Researcher: The binder covers an exposed strand and nearby loops, rich in acidic side chains, on a ClpS core domain-containing protein from Vibrio azureus.

The target is: MRAKTMADLLLSCPDCSKQACVKLGQVDRRNNLAWFRSWNCENCGLRIEEDGDETPNKIREILINEEGAWALILSEVSKKASAFKILRDVIGLSLQDVARLRKDKSGCVFIGTKEEVNFYQRKCGELGLELLVIDN

The starting minibinder is: MLRAEVYRDGDDWAVRLEFDENPFGRGVRVIRPYRTPRTIVRYRDRGDRYLVEVTGLRNRDDAVRFVEDAQ

How do they meet?

Modeller: The binder's third strand pairs with the target's, backbone to backbone, along target residues R47 to D51. Every structure and outcome here is a computed prediction, untested by experiment. Each trial swaps binder residues in the best design so far.

Researcher: Do R38→A and R46→H strengthen or weaken the predicted complex?

Modeller: They weaken it greatly, leaving no reliable pose. Binder R38 only grazes target E54, but R46, on the pairing strand, forms a salt bridge with target D15. Histidine, shorter and mostly neutral, probably cannot replace it. The starting design stays.

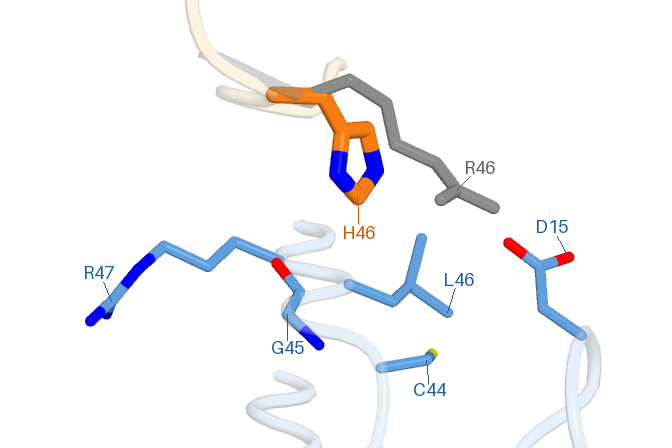
R46→H overlaid on the earlier pose near target D15, with the old side chain gray, the new one orange and target residues blue. Dashes in these pictures mark polar contacts in a single prediction; the text counts only contacts that most of the models share.

Researcher: Do R35→Y and R38→N weaken or strengthen the modelled association?

Modeller: They weaken it. In the binder's loop, R35 pairs with target D51, while uncharged tyrosine finds no lasting contact. Asparagine brushes target E54 as arginine does, so the missing salt bridge is the likelier cause.

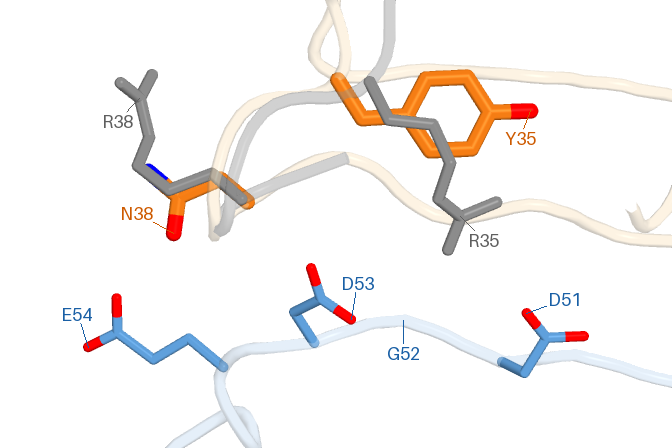
R35→Y and R38→N beside target D51 to E54.

Researcher: With P37→M and R42→M, is binding predicted to be tighter?

Modeller: No, far weaker, with no dependable placement. Binder P37 rests on target E54 and hydrogen-bonds to its backbone, while R42 lies against target I48 and E50, pairing with the latter's charge. The methionines remove both loop rigidity and charge, and either could matter.

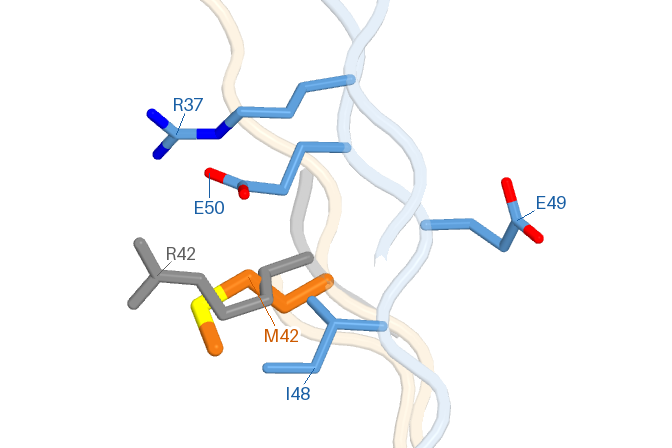
R42→M near target I48 and E50.

Researcher: True or false: T39→K and R42→Y would cost predicted binding.

Modeller: True, a great deal, and the pose becomes uncertain. Binder T39 only skims target D51 to D53. Lysine's charge should suit that patch, but it may fit poorly, or the bulky tyrosine may sit badly over target E50.

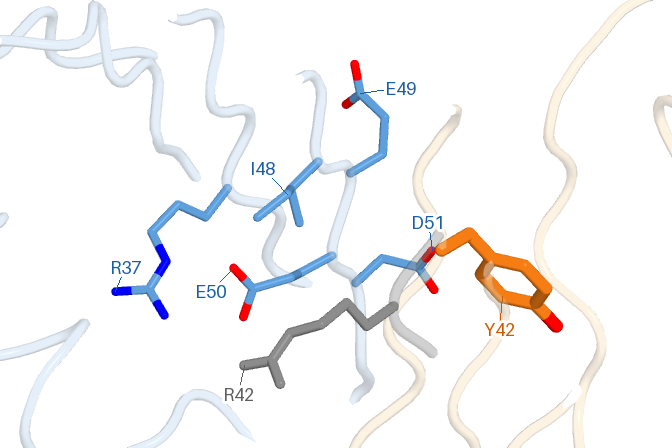
R42→Y overlaid on the earlier pose near target I48 and E50.

Researcher: Do V41→S and Y43→D strengthen or weaken the modelled complex?

Modeller: They weaken it sharply, and no clear pose remains. Binder V41 and Y43 make backbone hydrogen bonds with target D51 and E49. Both replacements favor strands less, and aspartate puts negative charge where a ring lay against E49, which plausibly disrupts the pairing.

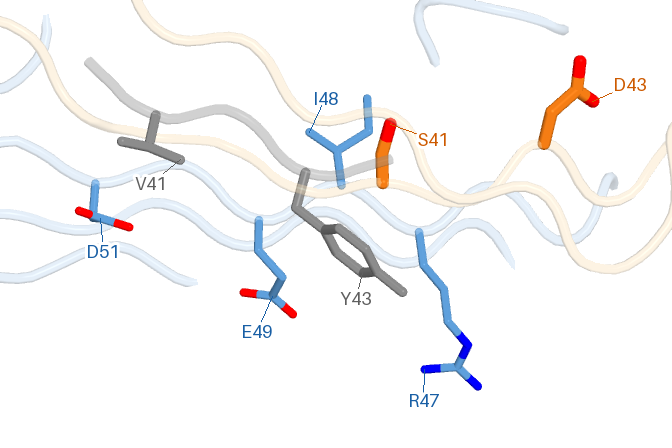
V41→S and Y43→D overlaid on the earlier pose near target E49 and D51.

Researcher: Do P37→A, R38→F, R44→F and R46→A weaken or strengthen the predicted association?

Modeller: They weaken it severely, with no settled pose. Binder R44 and R46 both form salt bridges with target D15, and R44 also covers target L46 and I48. Those charges go along with the loop proline, so the blame cannot be divided.

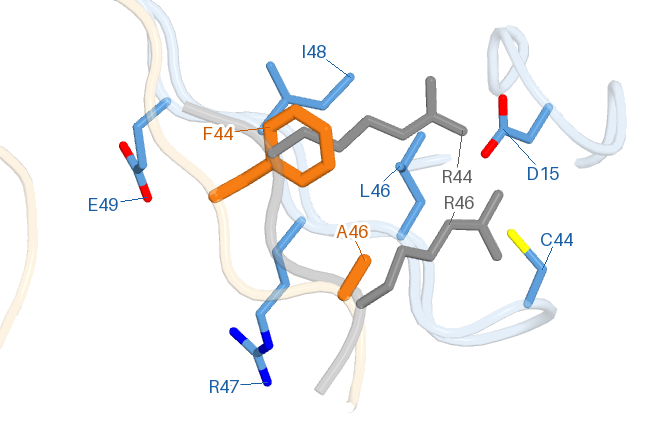
R44→F and R46→A overlaid on the earlier pose near target D15, L46 and I48.

Researcher: Is the variant with R38→Q and I40→L expected to bind more tightly?

Modeller: No, more weakly. Glutamine gains a hydrogen bond to target E54, and leucine touches target W35 as isoleucine does, but binder P37 stops resting on E54. That lost packing may outweigh the new bond.

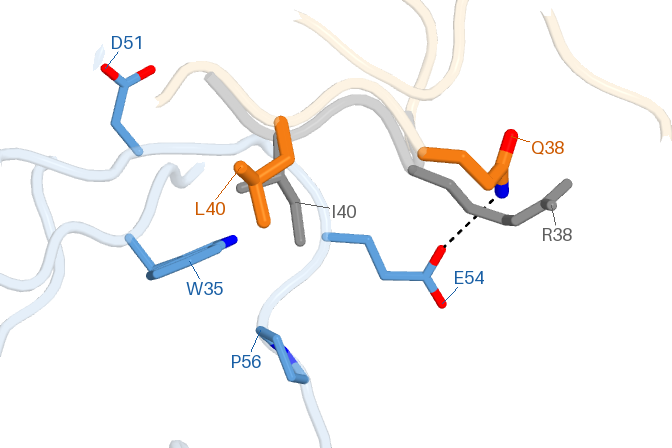
R38→Q and I40→L near target W35 and E54.

Researcher: True or false: I40→F and R44→P would cost modelled binding.

Modeller: True, heavily, and the binder has no convincing placement. Phenylalanine may crowd target W35, where binder I40 sits. Proline removes R44's salt bridge with target D15 and, lacking an amide hydrogen, probably distorts the pairing strand.

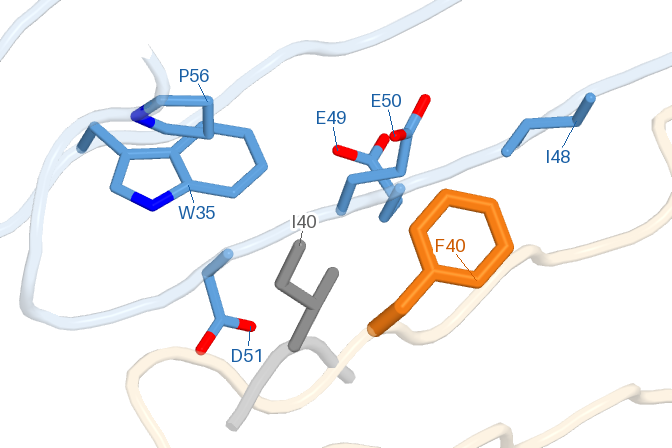
I40→F overlaid on the earlier pose near target W35 and P56.

Researcher: Do P37→Y and R46→Q strengthen or weaken the computed complex?

Modeller: They weaken it greatly, leaving the pose unresolved. Tyrosine may loosen the loop that meets target E54, and neutral glutamine cannot form a salt bridge with target D15.

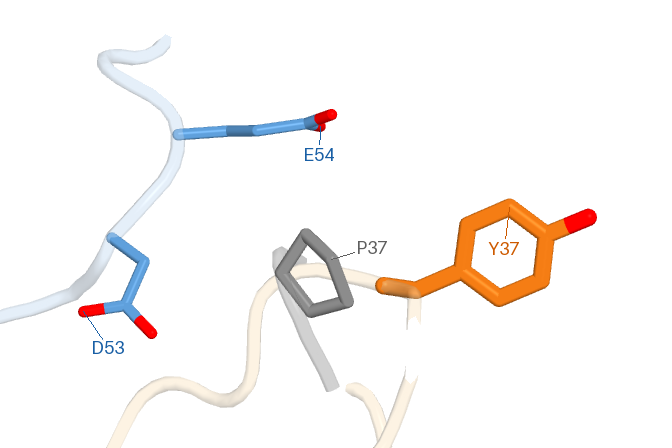
P37→Y overlaid on the earlier pose near target D53 and E54.

Researcher: Do T36→R and R42→N weaken or strengthen the predicted association?

Modeller: They weaken it by a wide margin, with no trustworthy pose. Binder T36 hardly reaches target D53. Asparagine drops R42's charge beside target E50 and is a poor strand former, which may be the larger problem. The starting design still stands.

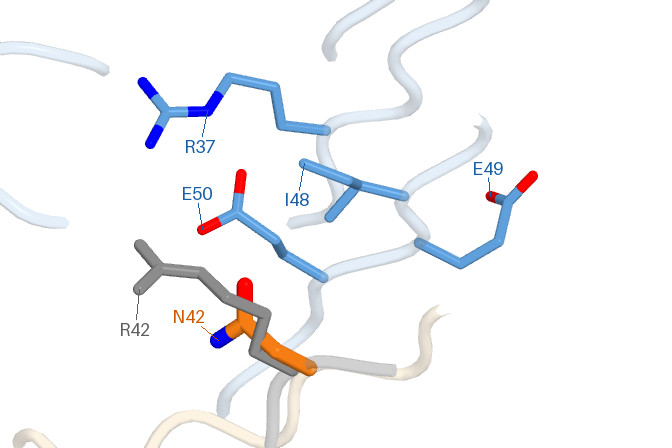
R42→N near target I48 and E50.

Researcher: With F24→K and Y43→F, is modelled binding tighter?

Modeller: Yes, it is tighter, and this becomes the best design so far. Phenylalanine keeps tyrosine's backbone bond and packing with target E49, so the hydroxyl seems dispensable. Binder position 24, in a loop, has no stable target contact either way. The contacts don't explain the gain.

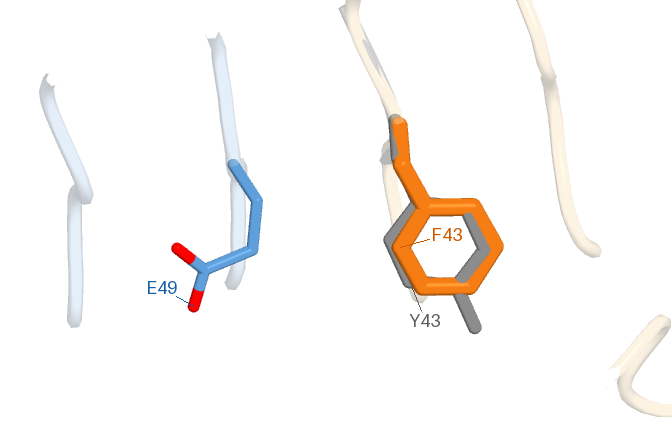
Y43→F beside target E49.

Researcher: True or false: T39→Y, I40→V, F43→W and D45→E would cost predicted binding.

Modeller: True, much of it, and no firm pose emerges. Valine offers target W35 less surface, tryptophan needs more room at target E49, and tyrosine adds bulk near target G52. Binder position 45 pairs with target R47 through its backbone. No single swap can be blamed.

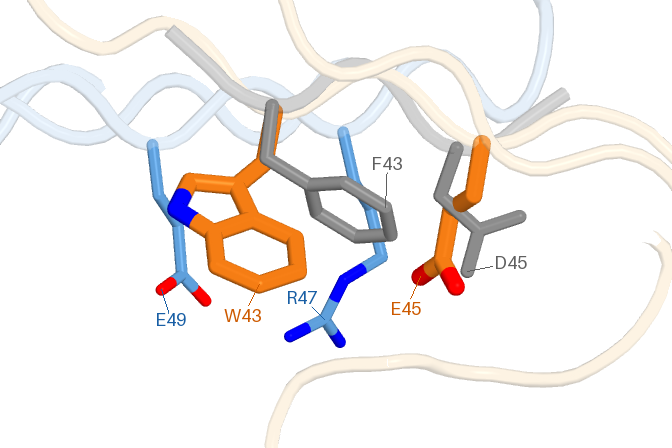
F43→W and D45→E near target R47 and E49.

Researcher: Do P37→S and R46→N strengthen or weaken the modelled complex?

Modeller: They weaken it drastically, and the placement is unreliable. Serine may free the loop from its backbone bond with target E54, while asparagine has no charge for target D15.

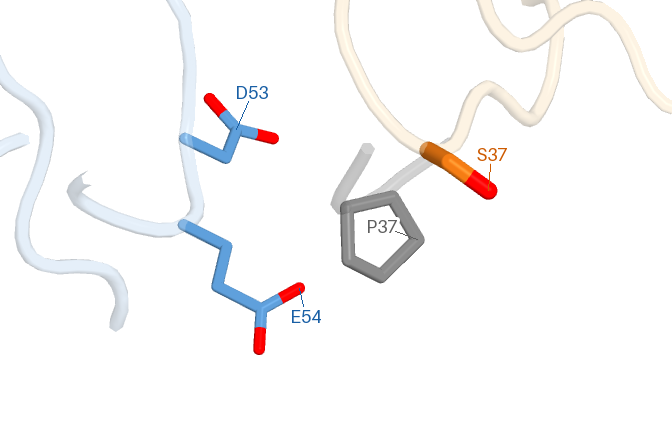
P37→S overlaid on the earlier pose near target D53 and E54.

Researcher: Do D45→Q and L51→D weaken or strengthen the computed association?

Modeller: They strengthen it, and both carry forward. Glutamine keeps the backbone bond with target R47 and generally suits strands better than aspartate. Binder position 51, on the fourth strand, makes no lasting target contact. Elsewhere, binder R35 is no longer close to the like-charged target R29, which may help, although binder R44 loses its salt bridge with target D15.

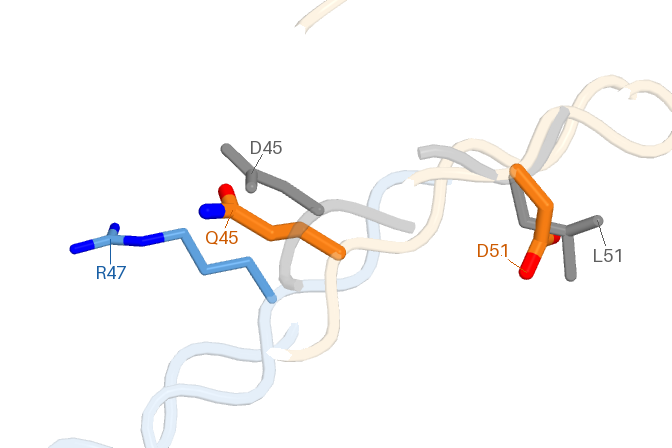
D45→Q and L51→D, with target R47.

Researcher: With D12→L, P37→N, I40→R and V41→I, is binding expected to be tighter?

Modeller: No, much weaker. Binder position 12 stays off the target, and the backbone bonds at 37 and 41 survive. The new arginine touches target W35 and P56, while binder R35 and R44 gain salt bridges with target D53 and D15. Asparagine does lose proline's packing on target E54, but the contacts hardly explain so large a drop.

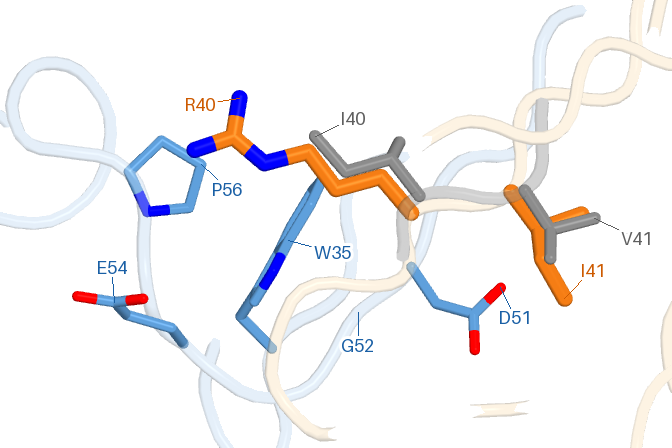
I40→R and V41→I near target W35, D51 and P56.

Researcher: True or false: R38→Y and R44→Q would cost modelled binding.

Modeller: True, binding is lost. Tyrosine gives up arginine's light touch on target E54. Glutamine keeps contact with target I48 but leaves target L46, which binder R46 now covers. Less positive charge near the acidic loop may contribute.

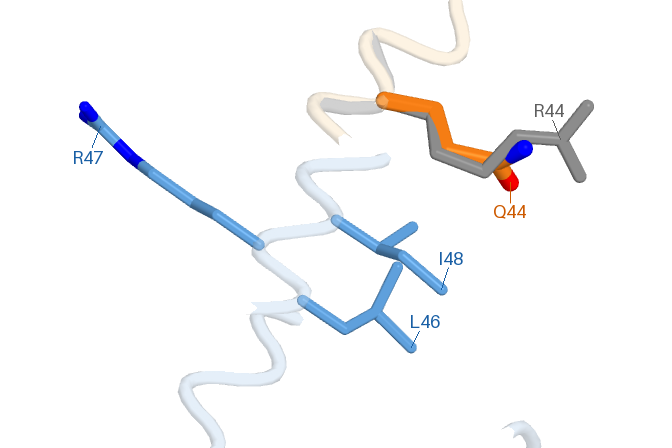
R44→Q near target L46 and I48.

Researcher: Do T39→S, R42→T, R44→V and V64→E strengthen or weaken the predicted complex?

Modeller: They strengthen it, and all are kept. Serine skims the same target residues as threonine, and binder position 64 sits in a helix without steady target contact. Binder T42 retains packing on target E50 but not I48, V44 holds I48 but not L46, and binder R46 takes over target L46. Threonine and valine branch at the beta carbon and favor strands, so they may steady the pairing, though no swap is isolated.

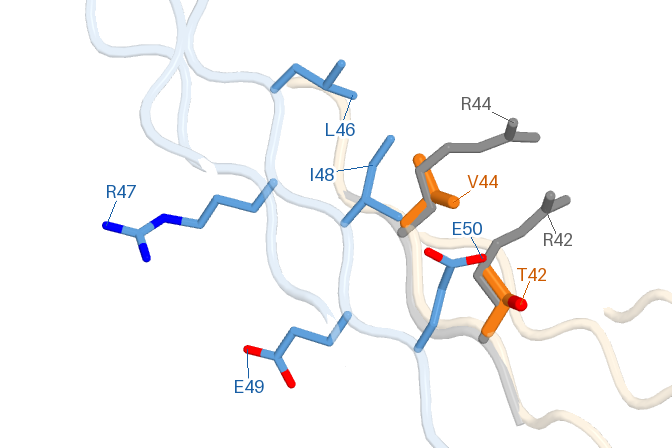
R42→T and R44→V along target L46 to E50.

Researcher: Which design is best overall?

Modeller: That last one, predicted to bind far better than the start, with a confidently modelled interface.

Its sequence is: MLRAEVYRDGDDWAVRLEFDENPKGRGVRVIRPYRTPRSIVTFVQRGDRYDVEVTGLRNRDDAERFVEDAQ

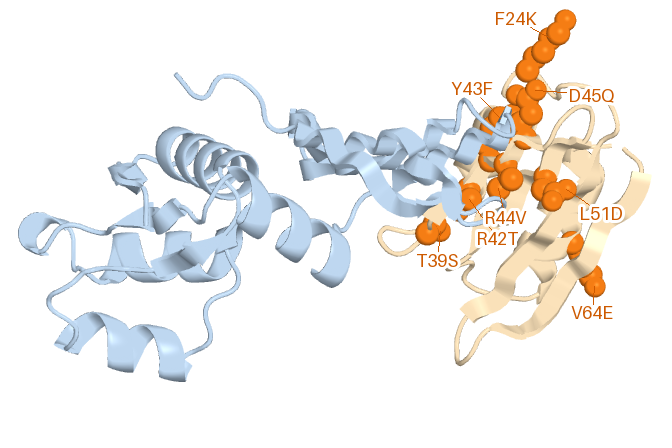
The final complex, with the target pale blue, the binder pale orange and side chains changed from the start as orange spheres.

Researcher: What does this target want from a binder?

Modeller: The predictions favor a well-formed strand, with binder V41, F43 and Q45 bonding to the backbone of target D51, E49 and R47. The side chains that suit it are isoleucine at 40 against target W35, a phenyl ring at 43 over target E49, and compact, branched residues at 42 and 44 against target E50 and I48.

They also favor arginines at binder positions 35 and 46, for target D51 and D15, and proline at 37 against target E54. Every variant replacing those, or binder R38, fares worse, though always alongside other swaps. They disfavor proline in the strand, aspartate facing target E49 and bulkier residues at 40, and extra salt bridges alone do not ensure better predicted binding.